# Reshaping an antibody Fv against a bacterial Arc-like protein

The target is a bacterial Arc-like DNA binding domain-containing protein.

Target sequence: MAERKAISLRLDPAVHDAIARWAADDLRSVNAQIEVILRDGLRRAGRLSNNTGELPKRGRPRKDAAKSNDA

Starting Fv, numbered sequentially along each chain: VH: QVQLLQSGAELVRPGSSVKISCKASGYTFTDSAMHWVKQRPGQGLEWIGQIYPINGLIHYNGNFRDKATLTADKSSSTAYMHLSSLTSEDSAVYFCARYDASEGVKIYWGQGTLVTVSA VL: DIQMTQSPASLSVSVGETVTITCRASENLDNDLIWYQQKQGKSPQLLVYAANKLVDGVPSRFSGSGSGTQYSLKINSLQSEDFGSYYCQHVLLYPYTFGAGTKLEIK

Backbone model:
Amino acid sequence: MAERKAISLRLDPAVHDAIARWAADDLRSVNAQIEVILRDGLRRAGRLSNNTGELPKRGRPRKDAAKSNDA
Amino acid sequence: QVQLLQSGAELVRPGSSVKISCKASGYTFTDSAMHWVKQRPGQGLEWIGQIYPINGLIHYNGNFRDKATLTADKSSSTAYMHLSSLTSEDSAVYFCARYDASEGVKIYWGQGTLVTVSA
Amino acid sequence: DIQMTQSPASLSVSVGETVTITCRASENLDNDLIWYQQKQGKSPQLLVYAANKLVDGVPSRFSGSGSGTQYSLKINSLQSEDFGSYYCQHVLLYPYTFGAGTKLEIK
Repeated sequence: MAERKAISLRLDPAVHDAIARWAADDLRSVNAQIEVILRDGLRRAGRLSNNTGELPKRGRPRKDAAKSNDA
Repeated sequence: QVQLLQSGAELVRPGSSVKISCKASGYTFTDSAMHWVKQRPGQGLEWIGQIYPINGLIHYNGNFRDKATLTADKSSSTAYMHLSSLTSEDSAVYFCARYDASEGVKIYWGQGTLVTVSA
Repeated sequence: DIQMTQSPASLSVSVGETVTITCRASENLDNDLIWYQQKQGKSPQLLVYAANKLVDGVPSRFSGSGSGTQYSLKINSLQSEDFGSYYCQHVLLYPYTFGAGTKLEIK
């Protein structure tokens, strides 16, 4: 029973514009972009129930080492 | 003129690894994500993941987390995908792609890199 | 992961016919859906984004429609250059899952 919950947001205009630009770059809606950003944040904080935020490869000396984030 | 030029075809043995490159030109490399897509012969498309070259943020398809490693080199405007522990299931064409919405919506694709894993 | 069920898997049709390809998603996509065309041996090409927005330069005989979990790509008055494979892809959440594709062949 995974109905999406609606909430109203009041965002700093600069934050909104950054999110909107990011959403455009990924060819998706602003709502979808906010969801992905929130999921990434919750996963990294260990607060997403499926806890699929595996330990990133940080702490190794790499110039462009990336953090692994999964859906 | 935006161009994504991928490295040439690879014929490799099972258990080995390969690193595919995707050199970008005609735009600022750090402005957008680079996507990677797999297509097995005669089959459909499978999204592998994406990397944002500006800060190294990556999202993987979970099916590829233990198979693919995405990196980007800002100084050469080149994205890379490393595939490890190759099996016949990894034989495919691999594409890089860049999404661009700055002046109308476009997706630019590399020409594809054929990887053949054969004993 | 959001599953995409694309149908039909293949079609054999004549030039001039109208074709409809469908994708069903396992959850509401809110129009975060893309359509591609792929010719044999070529990279995929973007046709439609946001479910119903036609990309500049794509012939107007192509159109996208749908909402929620059900989406369609329609090709009116099929031309010989339109045969190939067609794919939907959602961009709602990672991973960006593709439909299995529809191979459009000339009869």

All structures and binding effects here are computed, and none was measured experimentally.

## 1. Heavy-chain Ile58

Does the mutant with threonine in place of heavy-chain Ile58 lose affinity?

Prediction: No, affinity is about that of the starting design, which is kept. The pose shifts, but neither residue at this CDR-H2 position makes a lasting contact with the target.

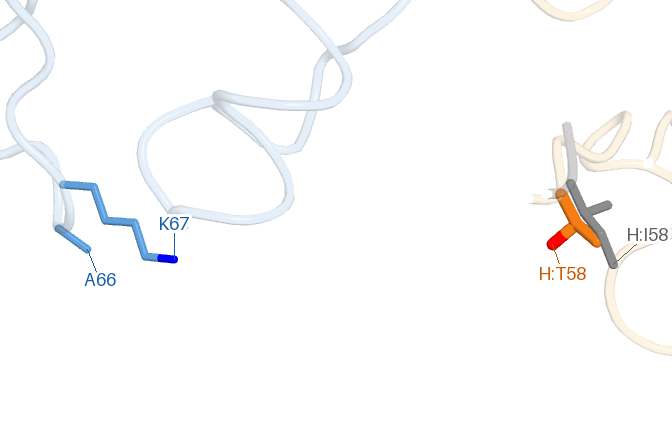
Threonine (new, orange) in place of heavy-chain Ile58 (old, gray), with target Ala66 and Lys67 (blue). Only one of the repeated predictions is pictured each time, with dashes for its possible hydrogen bonds; only those that persist from model to model count as bonds in the text.

## 2. Heavy-chain Tyr99

With phenylalanine in place of heavy-chain Tyr99, does the binder hold the target any differently?

Prediction: Yes, it holds on better, and the substitution is carried forward. Either ring in CDR-H3 rests against target Asp26 and Leu27. Shedding a hydroxyl may suit the nonpolar leucine surface, but the pose also shifts, and the unchanged contacts leave the cause open.

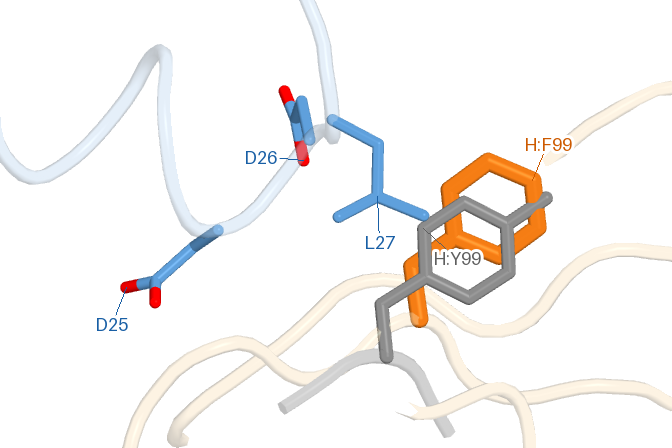
Phenylalanine in place of heavy-chain Tyr99, with target Asp25, Asp26 and Leu27.

## 3. Light-chain Asp32

Would you expect asparagine in place of light-chain Asp32 to destabilise the complex?

Prediction: No, the complex is likely stabilised, and this becomes the best design so far. The CDR-L1 asparagine loses some packing against target Ser29 but still hydrogen-bonds to its backbone and side chain and lies against target Arg28. A neutral amide may make these bonds at a lower cost of leaving water than a carboxylate.

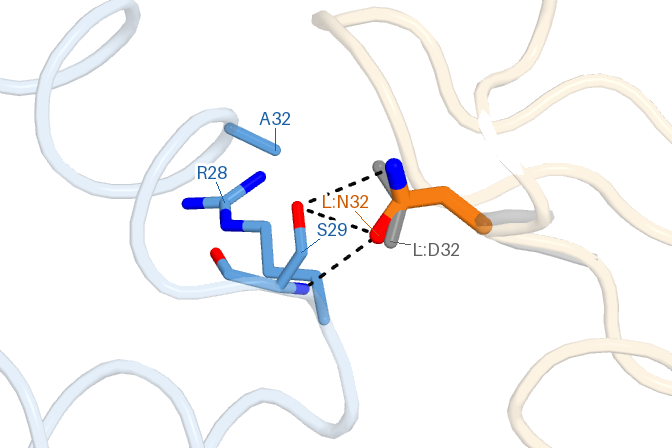
Asparagine in place of light-chain Asp32, the old binder overlaid on the new pose, with target Arg28, Ser29 and Ala32.

## 4. Heavy-chain Tyr52, light-chain Ile34 and Tyr94

Is binding improved by alanine in place of heavy-chain Tyr52, glycine in place of light-chain Ile34 and arginine in place of light-chain Tyr94?

Prediction: No, this is a large step backward, and the mutant is dropped. Alanine gives up the CDR-H2 tyrosine's hydrogen bonds to target Trp22 and Asp26, and glycine loses contact with target Leu27. In CDR-L3, Tyr94 hydrogen-bonds to target Arg28 and touches Val36, whereas arginine forms a salt bridge with target Asp26 but brings positive charge close to Arg28. The pose and other contacts change too, so no single substitution can be blamed.

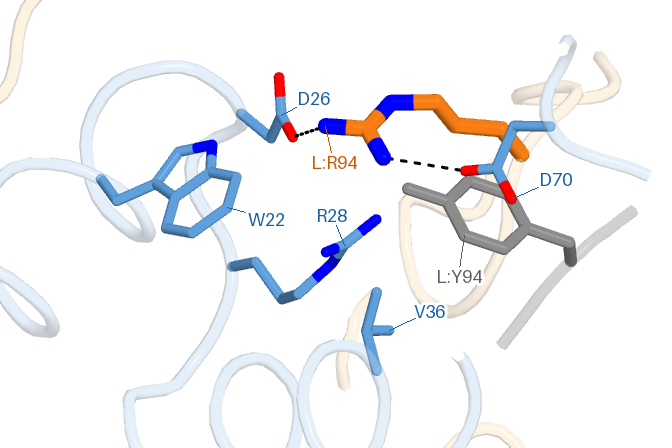
Arginine in place of light-chain Tyr94, with target Trp22, Asp26, Arg28, Val36 and Asp70.

## 5. Heavy-chain Ile58, light-chain Leu92 and Leu93

Is binding damaged by threonine in place of heavy-chain Ile58, tryptophan in place of light-chain Leu92 and phenylalanine in place of light-chain Leu93?

Prediction: No, binding is about level, and the best design so far stands. In CDR-L3, Leu92 only grazes the target, while tryptophan lies against its Arg4, Asn31, Ala32 and Glu35. Phenylalanine keeps the contact with target Arg39 and adds Val36. As the pose shifts, light-chain Tyr94 moves its hydrogen bond from target Arg28 to Asp40. The broader contact brings no clear predicted gain here.

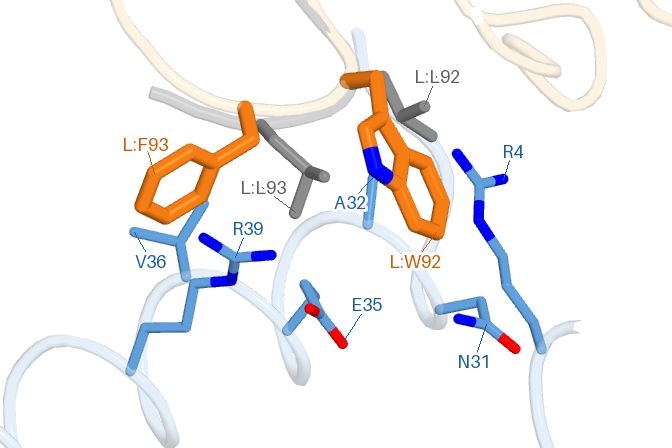
Tryptophan and phenylalanine in place of light-chain Leu92 and Leu93, with target Arg4, Asn31, Ala32, Glu35, Val36 and Arg39.

## 6. Heavy-chain Tyr52, light-chain Leu92 and Tyr94

Is the binder poorer with leucine in place of heavy-chain Tyr52, valine in place of light-chain Leu92 and serine in place of light-chain Tyr94?

Prediction: Yes, it is poorer than the best design so far and is set aside. Leucine still touches target Trp22 but cannot supply the tyrosine's hydrogen bonds. Valine, like Leu92, hardly reaches the target. Serine loses target Arg28 and Val36 and merely brushes Glu54 in the shifted pose. The missing tyrosines plausibly matter, though their effects are not separated.

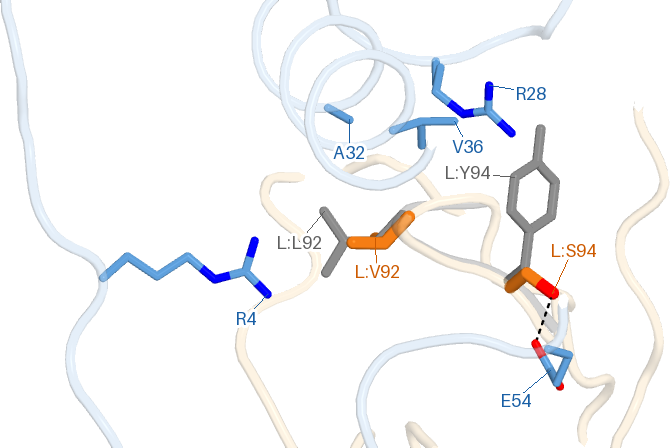
Valine and serine in place of light-chain Leu92 and Tyr94, with target Arg4, Arg28, Ala32, Val36 and Glu54.

## 7. Light-chain Asn32

Does the mutant with leucine in place of light-chain Asn32 lose affinity?

Prediction: Yes, the loss is large, so asparagine stays. No reliable pose emerges, leaving leucine's contacts unknown. Its side chain is similar in size but cannot hydrogen-bond to target Ser29, which suggests this site needs a polar group.

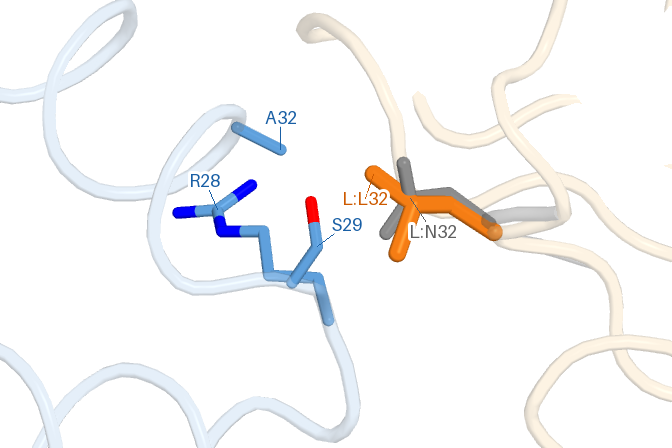
Leucine in place of light-chain Asn32, overlaid on the earlier design's pose, with target Arg28, Ser29 and Ala32.

## 8. Heavy-chain Ile58

With heavy-chain Phe99 and light-chain Asn32 now present, does threonine in place of heavy-chain Ile58 change the hold on the target?

Prediction: Not really; it is much the same, and isoleucine is retained. Isoleucine has no stable contact, and threonine only skims target Ser68.

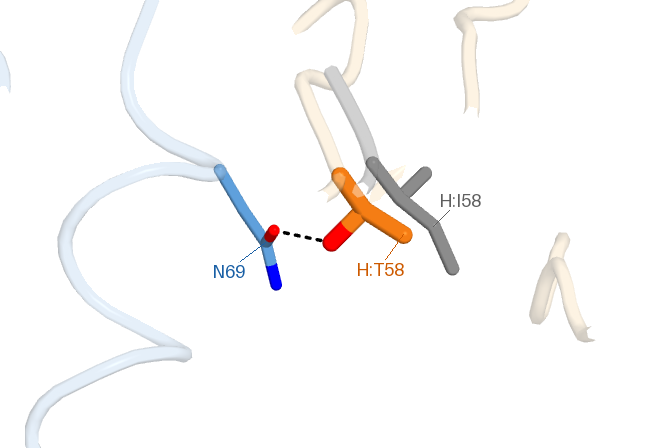
Threonine in place of heavy-chain Ile58, with target Asn69.

## 9. Heavy-chain Tyr52

Would you expect asparagine in place of heavy-chain Tyr52 to destabilise the complex?

Prediction: Yes, the complex is likely destabilised, so tyrosine stays. Tyrosine leans on target Trp22 and hydrogen-bonds to it and to Asp26. With asparagine, the pose shifts and these contacts disappear. Polarity alone seems insufficient without the ring's reach and surface.

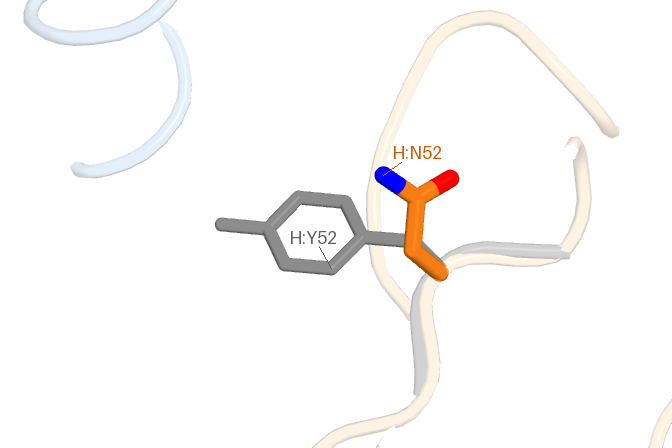
Asparagine in place of heavy-chain Tyr52, the old binder overlaid on the new pose, with no target residue near enough to draw.

## 10. Heavy-chain Tyr52 and Asp100, light-chain Asn28

Is binding improved by asparagine in place of heavy-chain Tyr52, serine in place of heavy-chain Asp100 and tryptophan in place of light-chain Asn28?

Prediction: No, it is a step backward, and none is kept. Serine removes a negative charge near target Asp25 but makes little contact. Tryptophan only grazes target Arg4, where Asn28 makes a backbone hydrogen bond. Asparagine again loses the contacts of Tyr52, which may be enough to explain the decline.

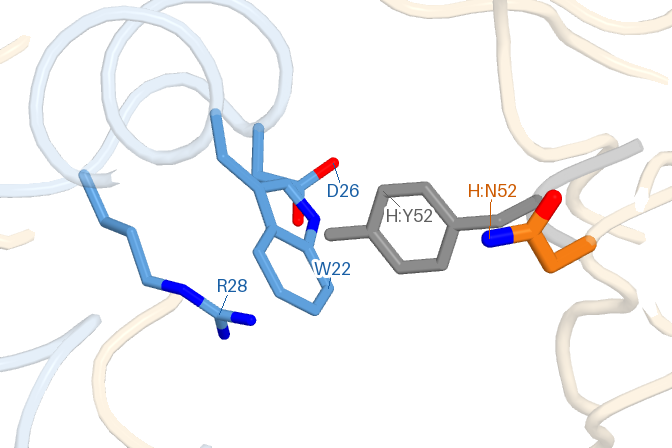
Asparagine in place of heavy-chain Tyr52, with target Trp22, Asp26 and Arg28.

## 11. Light-chain Tyr94

Does asparagine in place of light-chain Tyr94 damage binding?

Prediction: It doesn't; binding is about unchanged, and the best design so far stands. The pose shifts, and asparagine trades target Arg28 and Val36 for packing and a hydrogen bond with target Asp70. Either the new contact compensates or the tyrosine contributes little.

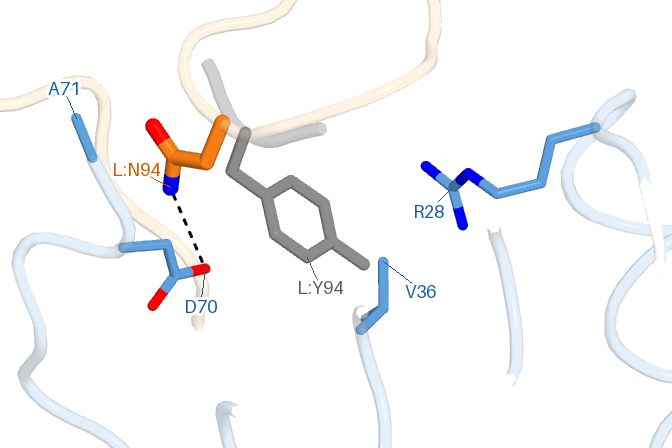
Asparagine in place of light-chain Tyr94, with target Arg28, Val36, Asp70 and Ala71.

## 12. Light-chain Tyr94

Is the mutant with lysine in place of light-chain Tyr94 a poorer binder than the best design so far?

Prediction: Yes, far poorer, and it is discarded. Lysine replaces the hydrogen bond to target Arg28 with a nearby like charge. In the shifted pose, heavy-chain His35 and Gln50 gain hydrogen bonds to target Asp26, but light-chain Glu27 loses its salt bridge with target Arg4. Since neutral asparagine is tolerated, repulsion is a likelier cause than the missing ring, and the arginine in mutant 4 fits this reading.

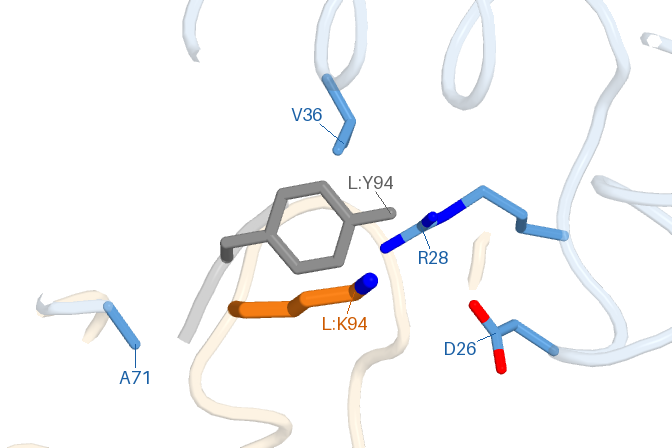
Lysine in place of light-chain Tyr94, with target Asp26, Arg28, Val36 and Ala71.

## 13. Heavy-chain Asp31 and Tyr52, light-chain Tyr96

Is affinity lost with serine in place of heavy-chain Asp31, tryptophan in place of heavy-chain Tyr52 and phenylalanine in place of light-chain Tyr96?

Prediction: Yes, affinity falls, and the mutant is dropped. Serine in CDR-H1, like aspartate, scarcely meets target Asp25. Tryptophan covers target Trp22, Asp25 and Asp26 without the hydrogen bonds of Tyr52. Phenylalanine touches target Asp26 and Arg28 but lacks the hydroxyl that bonds to Arg28. Aromatic packing may not replace these polar links, although the combined changes and shifted pose blur the cause.

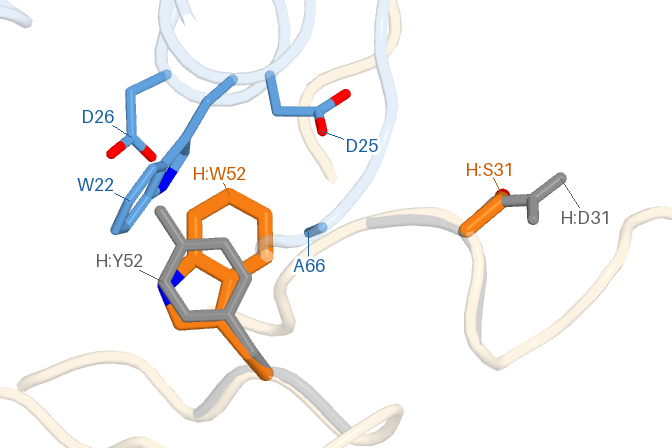
Tryptophan and serine in place of heavy-chain Tyr52 and Asp31, the old binder overlaid on the new pose, with target Trp22, Asp25, Asp26 and Ala66.

## 14. Heavy-chain Asp100, light-chain Leu92 and Leu93

Does the binder hold on differently with glycine in place of heavy-chain Asp100, tryptophan in place of light-chain Leu92 and phenylalanine in place of light-chain Leu93?

Prediction: Yes, it holds on better, and all three are carried forward. Glycine removes the CDR-H3 charge beside target Asp25, and their backbones form a hydrogen bond. The aromatic pair makes the same broader contacts as in mutant 5, and light-chain Tyr94 again switches to target Asp40. That mutant shows no predicted gain, which points to a role for glycine, but glycine is never tested alone and may depend on the pair.

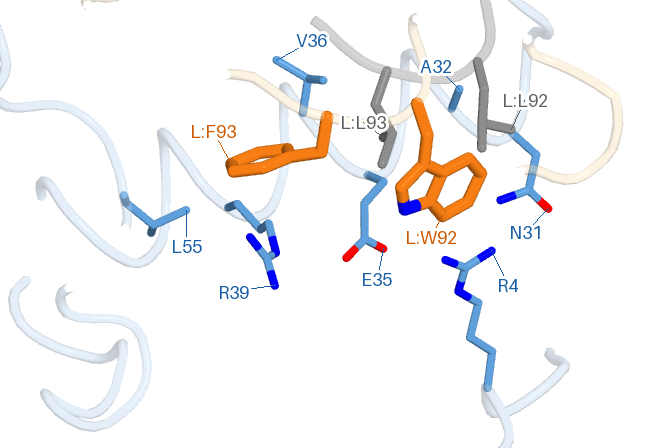
Tryptophan and phenylalanine in place of light-chain Leu92 and Leu93, with target Arg4, Asn31, Ala32, Glu35, Val36, Arg39 and Leu55.

## 15. Heavy-chain Asp31

Would you expect lysine in place of heavy-chain Asp31 to destabilise the complex?

Prediction: No, stability likely stays the same, and aspartate is retained. Either residue only brushes target Asp25, so reversing the charge creates no salt bridge. The shifted pose loses the backbone hydrogen bond of heavy-chain Gly100, suggesting that this bond is dispensable.

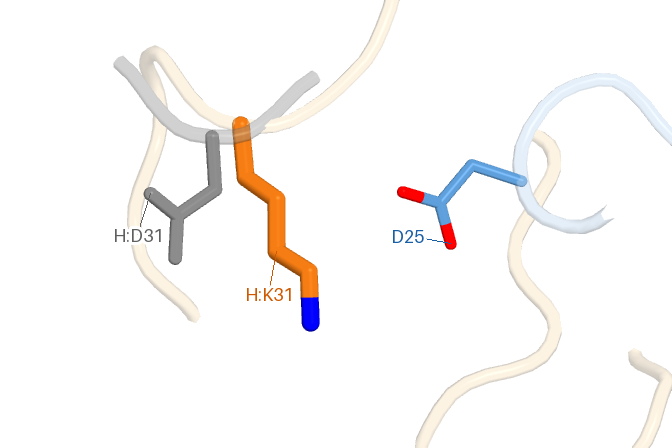
Lysine in place of heavy-chain Asp31, with target Asp25.

## The final design

Mutant 14 is the best overall, with a confidently modelled interface and far better predicted binding than the start. It carries heavy-chain Phe99 and Gly100 and light-chain Asn32, Trp92 and Phe93.

Final sequence: VH: QVQLLQSGAELVRPGSSVKISCKASGYTFTDSAMHWVKQRPGQGLEWIGQIYPINGLIHYNGNFRDKATLTADKSSSTAYMHLSSLTSEDSAVYFCARFGASEGVKIYWGQGTLVTVSA VL: DIQMTQSPASLSVSVGETVTITCRASENLDNNLIWYQQKQGKSPQLLVYAANKLVDGVPSRFSGSGSGTQYSLKINSLQSEDFGSYYCQHVWFYPYTFGAGTKLEIK

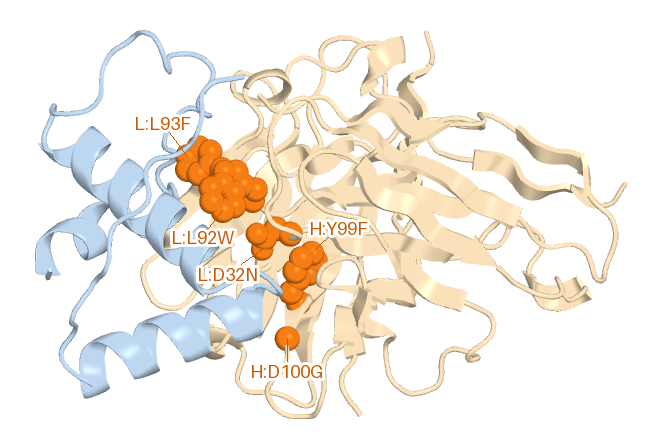
The final complex, with the target pale blue, the binder pale orange and side chains that differ from the start as orange spheres.

## What this target wants from a binder

The modelled interface centres on the target's stretch from Trp22 to Ser29. The predictions favor a nonpolar surround for target Leu27, supplied by heavy-chain Phe99, Val105 and Ile107 and light-chain Ile34. Beside it they favor neutral hydrogen-bonding side chains: heavy-chain Tyr52 for target Trp22 and Asp26, light-chain Asn32 for target Ser29 and, less certainly, light-chain Tyr96 for target Arg28.

They also favor, as a set, glycine at heavy-chain 100 and aromatics at light-chain 92 and 93, the rings lying along the target helix from Asn31 to Arg39. Light-chain Glu27 pairs with target Arg4, and heavy-chain His59 with target Asp40, though neither is tested by substitution.

The predictions argue against positive charge at light-chain 94, leucine at light-chain 32 and replacing heavy-chain Tyr52. The single substitutions at heavy-chain 31 and 58, which hardly reach the target, make little predicted difference.